# A nanobody against an Immunity protein 35 domain

Let's begin with a phenylalanine. It sits in a helix of our target, an Immunity protein 35 domain-containing protein from Actinomycetes, and the CDR2 of our starting nanobody gathers around it. Every structure and binding outcome you will meet here is computed, and none is measured.

Here is the target: MIDAESAREIVRDALRHAEDGSGVRCVLVGETLDYGAWWVQGYQSEAFAVHGDAFQALAGNGPYVIPKNGDAVFTLSSAEPVDEQMARLAAAG

And here is the starting nanobody: QLQLVESGGGLVQAGGSMRLSCAASRNFNNYVVGWHRQAPGKQRELVAKIRRDRVMYADSVKGRFTISRDNTKNTVYLQMNSLKVEDTAVYYCIAVDLREMKDYWGQGTQVTVSS

Here is the predicted structure of the unmutated complex.
């Protein structure tokens, strides 16, 4: 089972790969949330999160979902509350 | 809840012009408001964004597209000139609430550029 620290490292690696394509450096923000079978981890541009450049805040950057069983990570929609999306995921599974 | 409605999309020939509008249900001057686009099978990309007096454009649209705002109508515009077939996409207006780190999306408007 993947623990919270491992989940953070998985997301950091995913963000480094995305940075190669976009040129936008990102960092983790907020707590790594425990949703039972999944971790949920938010992220944001470094320019906003670290340096306070509000104009550089990302849009559409829904958080990562990290299955504790080691299945592939994915992202949530930023257009819906996290709790509602996670409840649908739990009901489907 | 902030609601966003995009309009102005449609069919246009290459080299033509089109203006998109993003009307907000309330004042959103302090939001970072962006136009994003997504072509079939591609990732969504930022086209242009505005907050107060700052604007930014993707390199692929610099010199052709202009983002602007009419505060009296709570509306952000994207003027698209010298359109190319590769500009074909669904265009979304997205406004970022910096206090809660939550964003709001319009429904999208299709822009199709024919050769």

Numbering is sequential along each chain and follows no antibody scheme, which makes our phenylalanine Phe55. The binder's CDR3 lies against the target's Phe48 and Ala59, and joins framework residues in hydrogen bonding to the target's loops at Gly60 and Ser78. Every swap is in the binder, and each mutant is built on and compared with the best design so far, the incumbent.

## The helical patch around Phe55

We start in CDR1 with V32L, and predicted affinity rises. The binder's Val32 only grazes the target's Ala54 and Phe55, whereas leucine settles against Phe55 and Ala57. Its extra carbon probably supplies the reach to meet this nonpolar surface. We carry Leu32 forward.

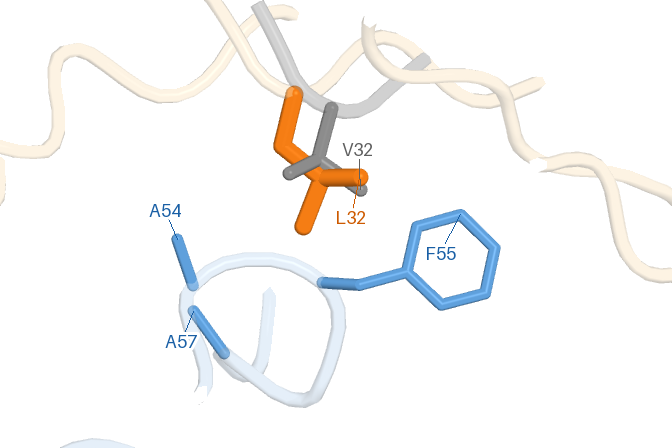
V32L beside the target's Ala54, Phe55 and Ala57, with the old side chain gray, the new one orange and target residues blue. Only one of the repeated predictions is pictured each time, with dashes for its possible hydrogen bonds; some don't hold up in repeat predictions, and the text doesn't count them.

Next comes L32Y/R51M/M101W, a swap in each CDR, which the calculation strongly disfavors. In the incumbent, Leu32 and Arg51 rest on the target's Phe55, and Met101 on its Phe48. The mutant cannot be placed reliably, so we have no new contacts to read. The larger rings may crowd the interface, but we cannot blame any one swap.

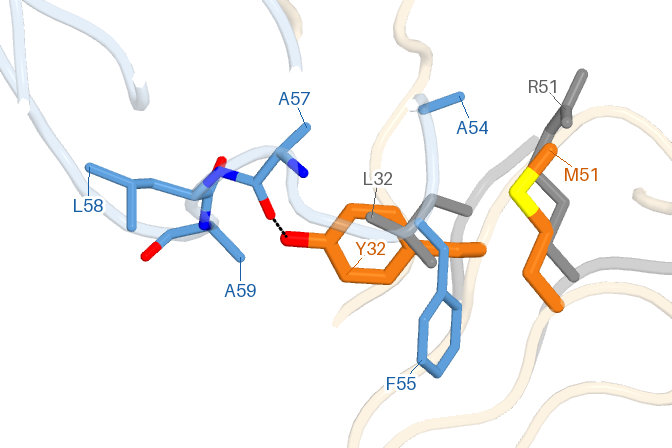
L32Y and R51M near the target's Ala54, Phe55, Ala57, Leu58 and Ala59.

## CDR3, from Ser78 to Phe48

With D103Y, predicted affinity falls steeply. The binder's Asp103 hydrogen bonds to the target's Ser78 and to the backbone of Gly60, while the tyrosine mutant finds no dependable binding position. A compact carboxylate is well suited to accepting hydrogen bonds from these loops, and a long aromatic side chain presumably cannot copy that geometry.

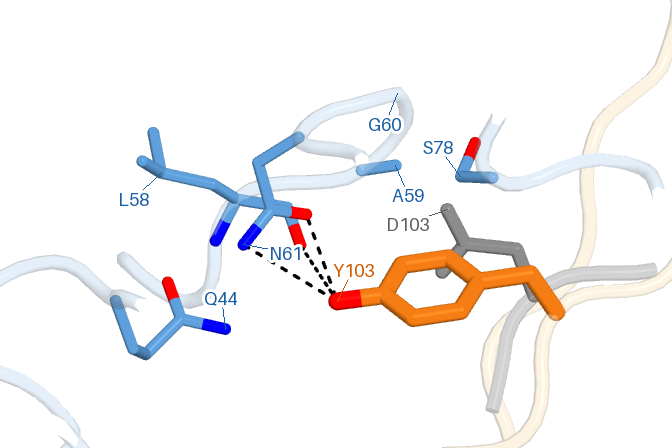
D103Y among target residues including Ala59, Gly60, Asn61 and Ser78.

L98I, also in CDR3, is favored by the calculation. Both isomers lie against the target's Phe48 and Ala54, and elsewhere the binder's Arg51 loses its contact with Phe55. Those contacts do not explain the gain, though isoleucine branches closer to the backbone and might influence the loop's shape. The incumbent now carries Leu32 and Ile98.

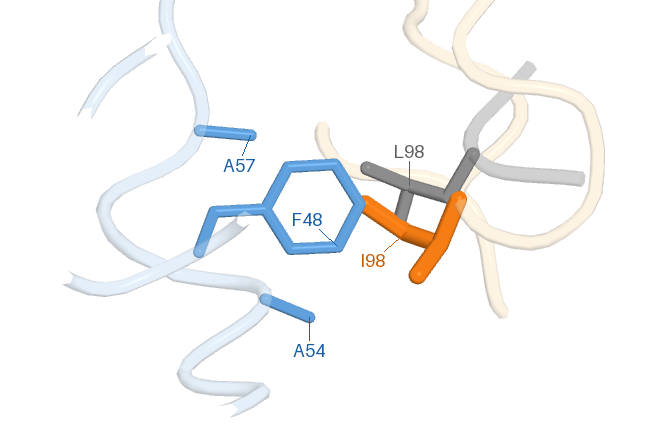
L98I beside the target's Phe48, Ala54 and Ala57.

## Around Asp53 and Ala54

In CDR2, R54K leaves predicted affinity about where it was. The binder's Arg54 forms a salt bridge with the target's Asp53 and leans on Phe55. Lysine keeps the Phe55 contact and the positive charge but loses the bridge, so that particular pairing seems dispensable. With no clear gain, we keep arginine.

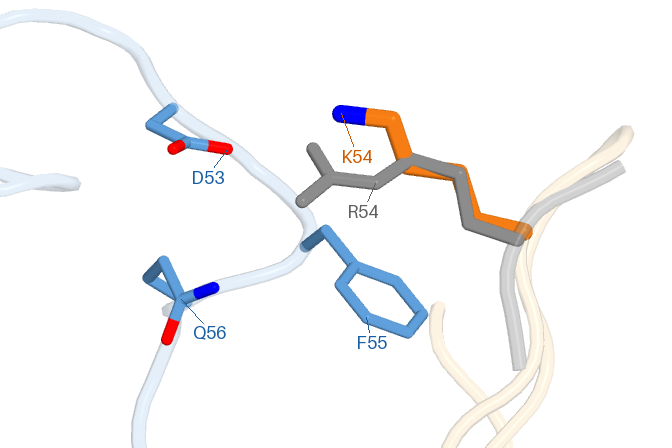
R54K with the target's Asp53, Phe55 and Gln56.

Now take R51Y/I98Y/M101V, for which predicted affinity falls a long way. Tyr51 retains arginine's contact with the target's Ala54 and adds Phe55. Tyr98 keeps Ala54 but gives up the target's Phe48, which Val101 still meets, as methionine did. Poorer coverage of Phe48 is a plausible cause, although the swaps arrive together and we cannot separate them.

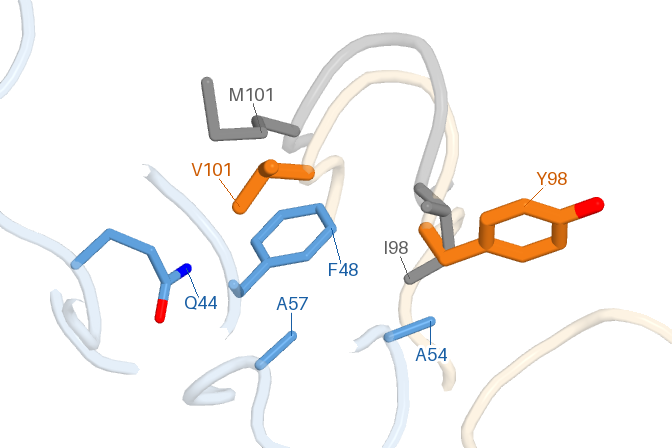
I98Y and M101V near the target's Gln44, Phe48, Ala54 and Ala57.

## The loop at Ala59 and Gly60

The mutant V55F/I94F/D103G is heavily disfavored. The binder's residue 55 only brushes the target's Phe55 before and after, and Phe94 sits on the target's Ala59 as isoleucine did. Gly103, however, loses aspartate's hydrogen bonds to Gly60 and Ser78. In the binder's framework, Arg44 also lets go of Gly60, while Trp105 picks up Ala59. The lost hydrogen bonds are the natural suspect, consistent with D103Y, but this mutant does not isolate them.

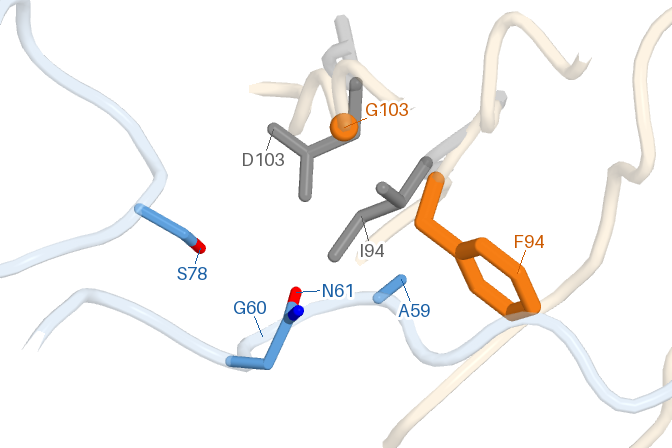
D103G and I94F with the target's Ala59, Gly60, Asn61 and Ser78.

## The CDR2 face

When we make R54Y, predicted affinity falls. Tyrosine still meets the target's Phe55, but the salt bridge to Asp53 is gone. Elsewhere, the binder's Arg51 gains Phe55 and its Arg44 fits less closely against Gly60. Remember that lysine loses the same bridge at no evident cost, so what matters may be having a positive charge near the acidic Asp53.

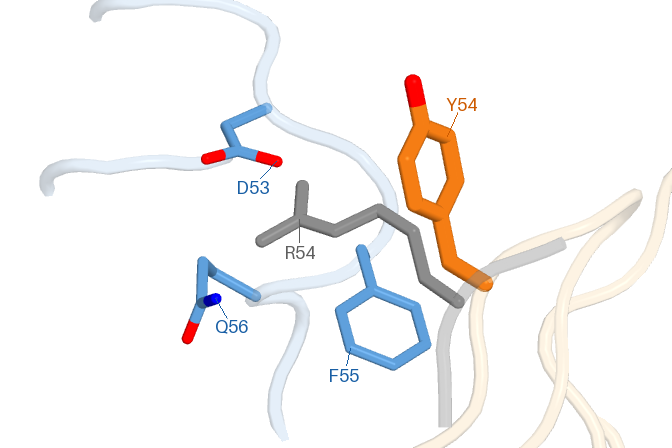
R54Y beside the target's Asp53, Phe55 and Gln56.

Nearby, M56V is disfavored by the calculation. Methionine and valine both contact the target's Phe55, and again the binder's Arg51 gains Phe55 while Arg44 loses its packing against Gly60. The contacts say little about why, but a long, flexible methionine may mold to an aromatic ring better than a short, branched valine.

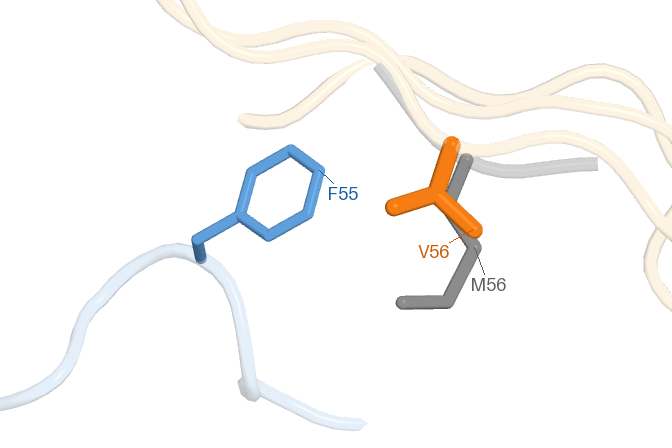
M56V next to the target's Phe55.

## CDR3, from Ala59 to Val29

I94A makes no appreciable difference to predicted affinity. The binder's Ile94 rests on the target's Ala59, which alanine scarcely reaches. Other binder residues adjust: Trp105 gains Ala59, Arg51 shifts from Ala54 to Phe55, and Arg44 loses Gly60, hydrogen bond included. Perhaps the tryptophan compensates, and the Arg44 bond appears not to be essential. Ile94 stays.

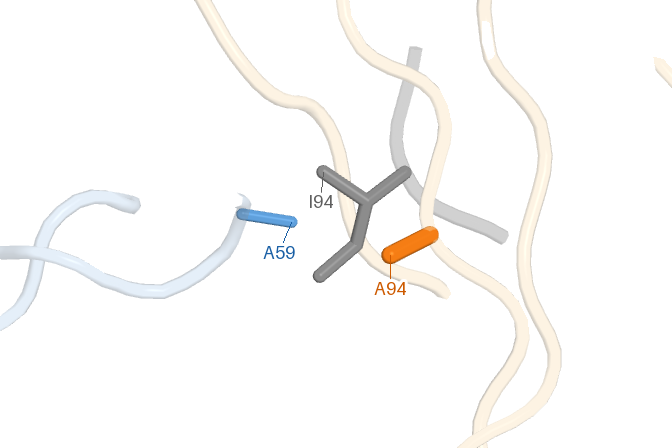
I94A next to the target's Ala59.

With I98P/E100R/M101F, predicted affinity rises. Pro98 only skims the target's Phe48 and Ala54, where isoleucine sat snugly, and Arg100 brushes Phe48, where glutamate had no lasting contact. Met101 met only Phe48, but Phe101 spreads across the target's Val29, Gln44, Phe48 and Ala49. That broad aromatic contact is an attractive explanation, and proline may stiffen the loop behind it, but the credit belongs to the set. All three swaps join Leu32 in the incumbent.

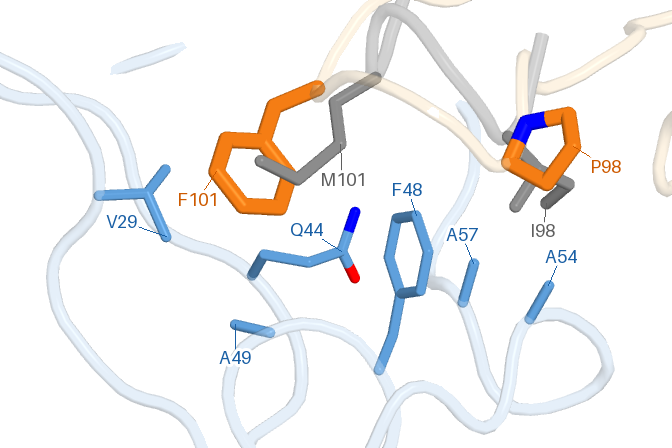
M101F and I98P with the target's Val29, Gln44, Phe48, Ala49, Ala54 and Ala57.

## Where CDR2 meets Ala54 and Phe55

R51I lowers predicted affinity. The binder's Arg51 lies against the target's Ala54, whereas isoleucine contacts Phe55 instead, and the binder's Val96 gains the target's Phe48. Notice that new nonpolar contacts do not guarantee an improvement. Arginine's length or charge may suit this spot, though the contacts leave the cause open.

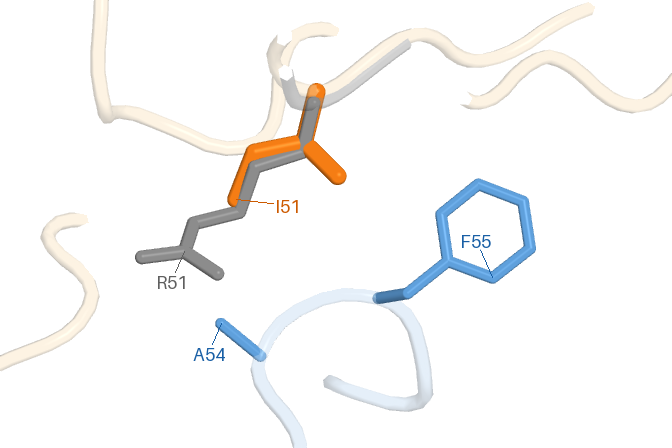
R51I beside the target's Ala54 and Phe55.

One residue earlier, I50W is strongly disfavored. The binder's Ile50 has only a glancing contact with the target's Phe55, yet the tryptophan mutant yields no trustworthy complex. This position usually faces the nanobody's core, so a bulky ring could distort CDR2 and displace its neighbors.

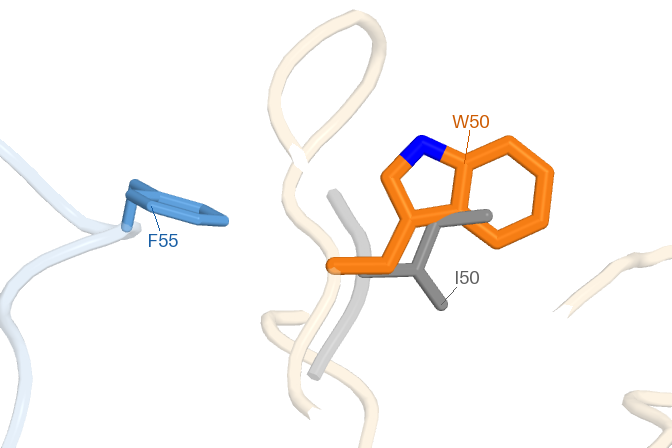
I50W near the target's Phe55, with the mutant overlaid on the incumbent's pose.

## The Phe48 patch

P98L restores the starting residue at this CDR3 position, and predicted affinity drops sharply. Leucine makes fuller contact with the target's Phe48 and Ala54 than proline does, but the binder's Phe101 loses the target's Val29. Leucine has now trailed both isoleucine and proline, in different backgrounds. We can infer that position 98 may matter more for shaping the loop than for its own contacts.

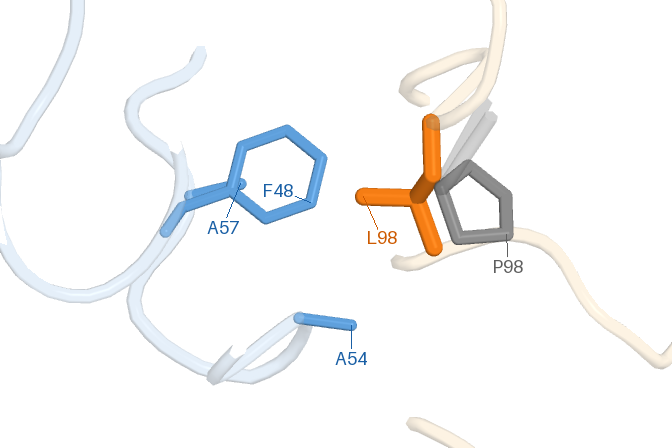
P98L with the target's Phe48, Ala54 and Ala57.

## The ring and backbone of Phe55

In CDR1, L32G brings a large fall in predicted affinity. Leucine nestles against the target's Phe55 and Ala57, while glycine holds no stable contact, and the binder's Arg51 gaining Phe55 does not make up for it. Together with V32L, this suggests that the position needs enough nonpolar bulk to reach the patch. Glycine may also loosen the backbone.

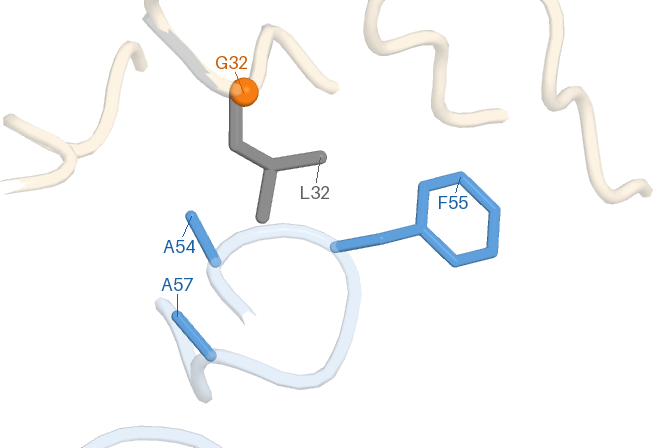
L32G beside the target's Ala54, Phe55 and Ala57.

K49A, in CDR2, is disfavored by a wide margin. The binder's Lys49 lies along the target's Phe55 and hydrogen bonds to its backbone; with alanine, no convincing bound arrangement emerges. Lysine offers a hydrocarbon stem for the ring and an amino group for the carbonyl, and losing both probably accounts for the result.

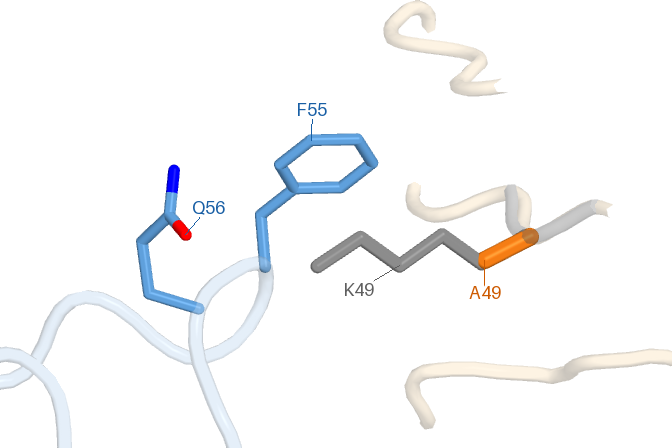
K49A near the target's Phe55 and Gln56, with the mutant overlaid on the incumbent's pose.

## The whole interface

The best design of the series is V32L/L98P/E100R/M101F relative to the start. Its predicted affinity is far higher than the starting nanobody's, and its interface is modelled with confidence.

Here is its sequence: QLQLVESGGGLVQAGGSMRLSCAASRNFNNYLVGWHRQAPGKQRELVAKIRRDRVMYADSVKGRFTISRDNTKNTVYLQMNSLKVEDTAVYYCIAVDPRRFKDYWGQGTQVTVSS

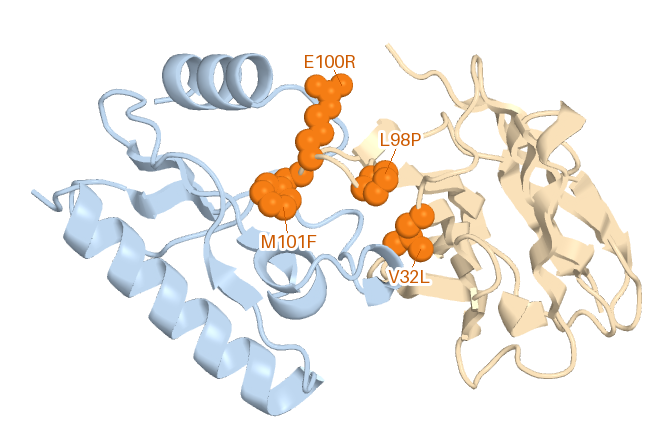
The final complex, with the target pale blue, the binder pale orange and side chains that differ from the start as orange spheres.

So what does this target want? Around its Phe55, the predictions favor a binder with leucine at 32, methionine at 56, and lysine at 49 to reach the target's backbone. They prefer arginine to isoleucine at 51, and a positive side chain, arginine or lysine, at 54 near the target's Asp53.

On the target's Phe48 patch, they favor phenylalanine at binder position 101 with proline at 98, tested in the company of Arg100. At the target's Gly60 and Ser78, they favor a small hydrogen bond acceptor, the binder's Asp103. The binder's Val96 and Trp105 also contact these loops but are never varied, and position 94 tolerates alanine.

The calculations argue against stripping the side chain from binder positions 32 or 49, shortening 56 to valine, placing a large aromatic at 50, 54 or 103, and returning leucine to 98. Across the site, they favor side chains of the right reach and chemistry over simply adding contact.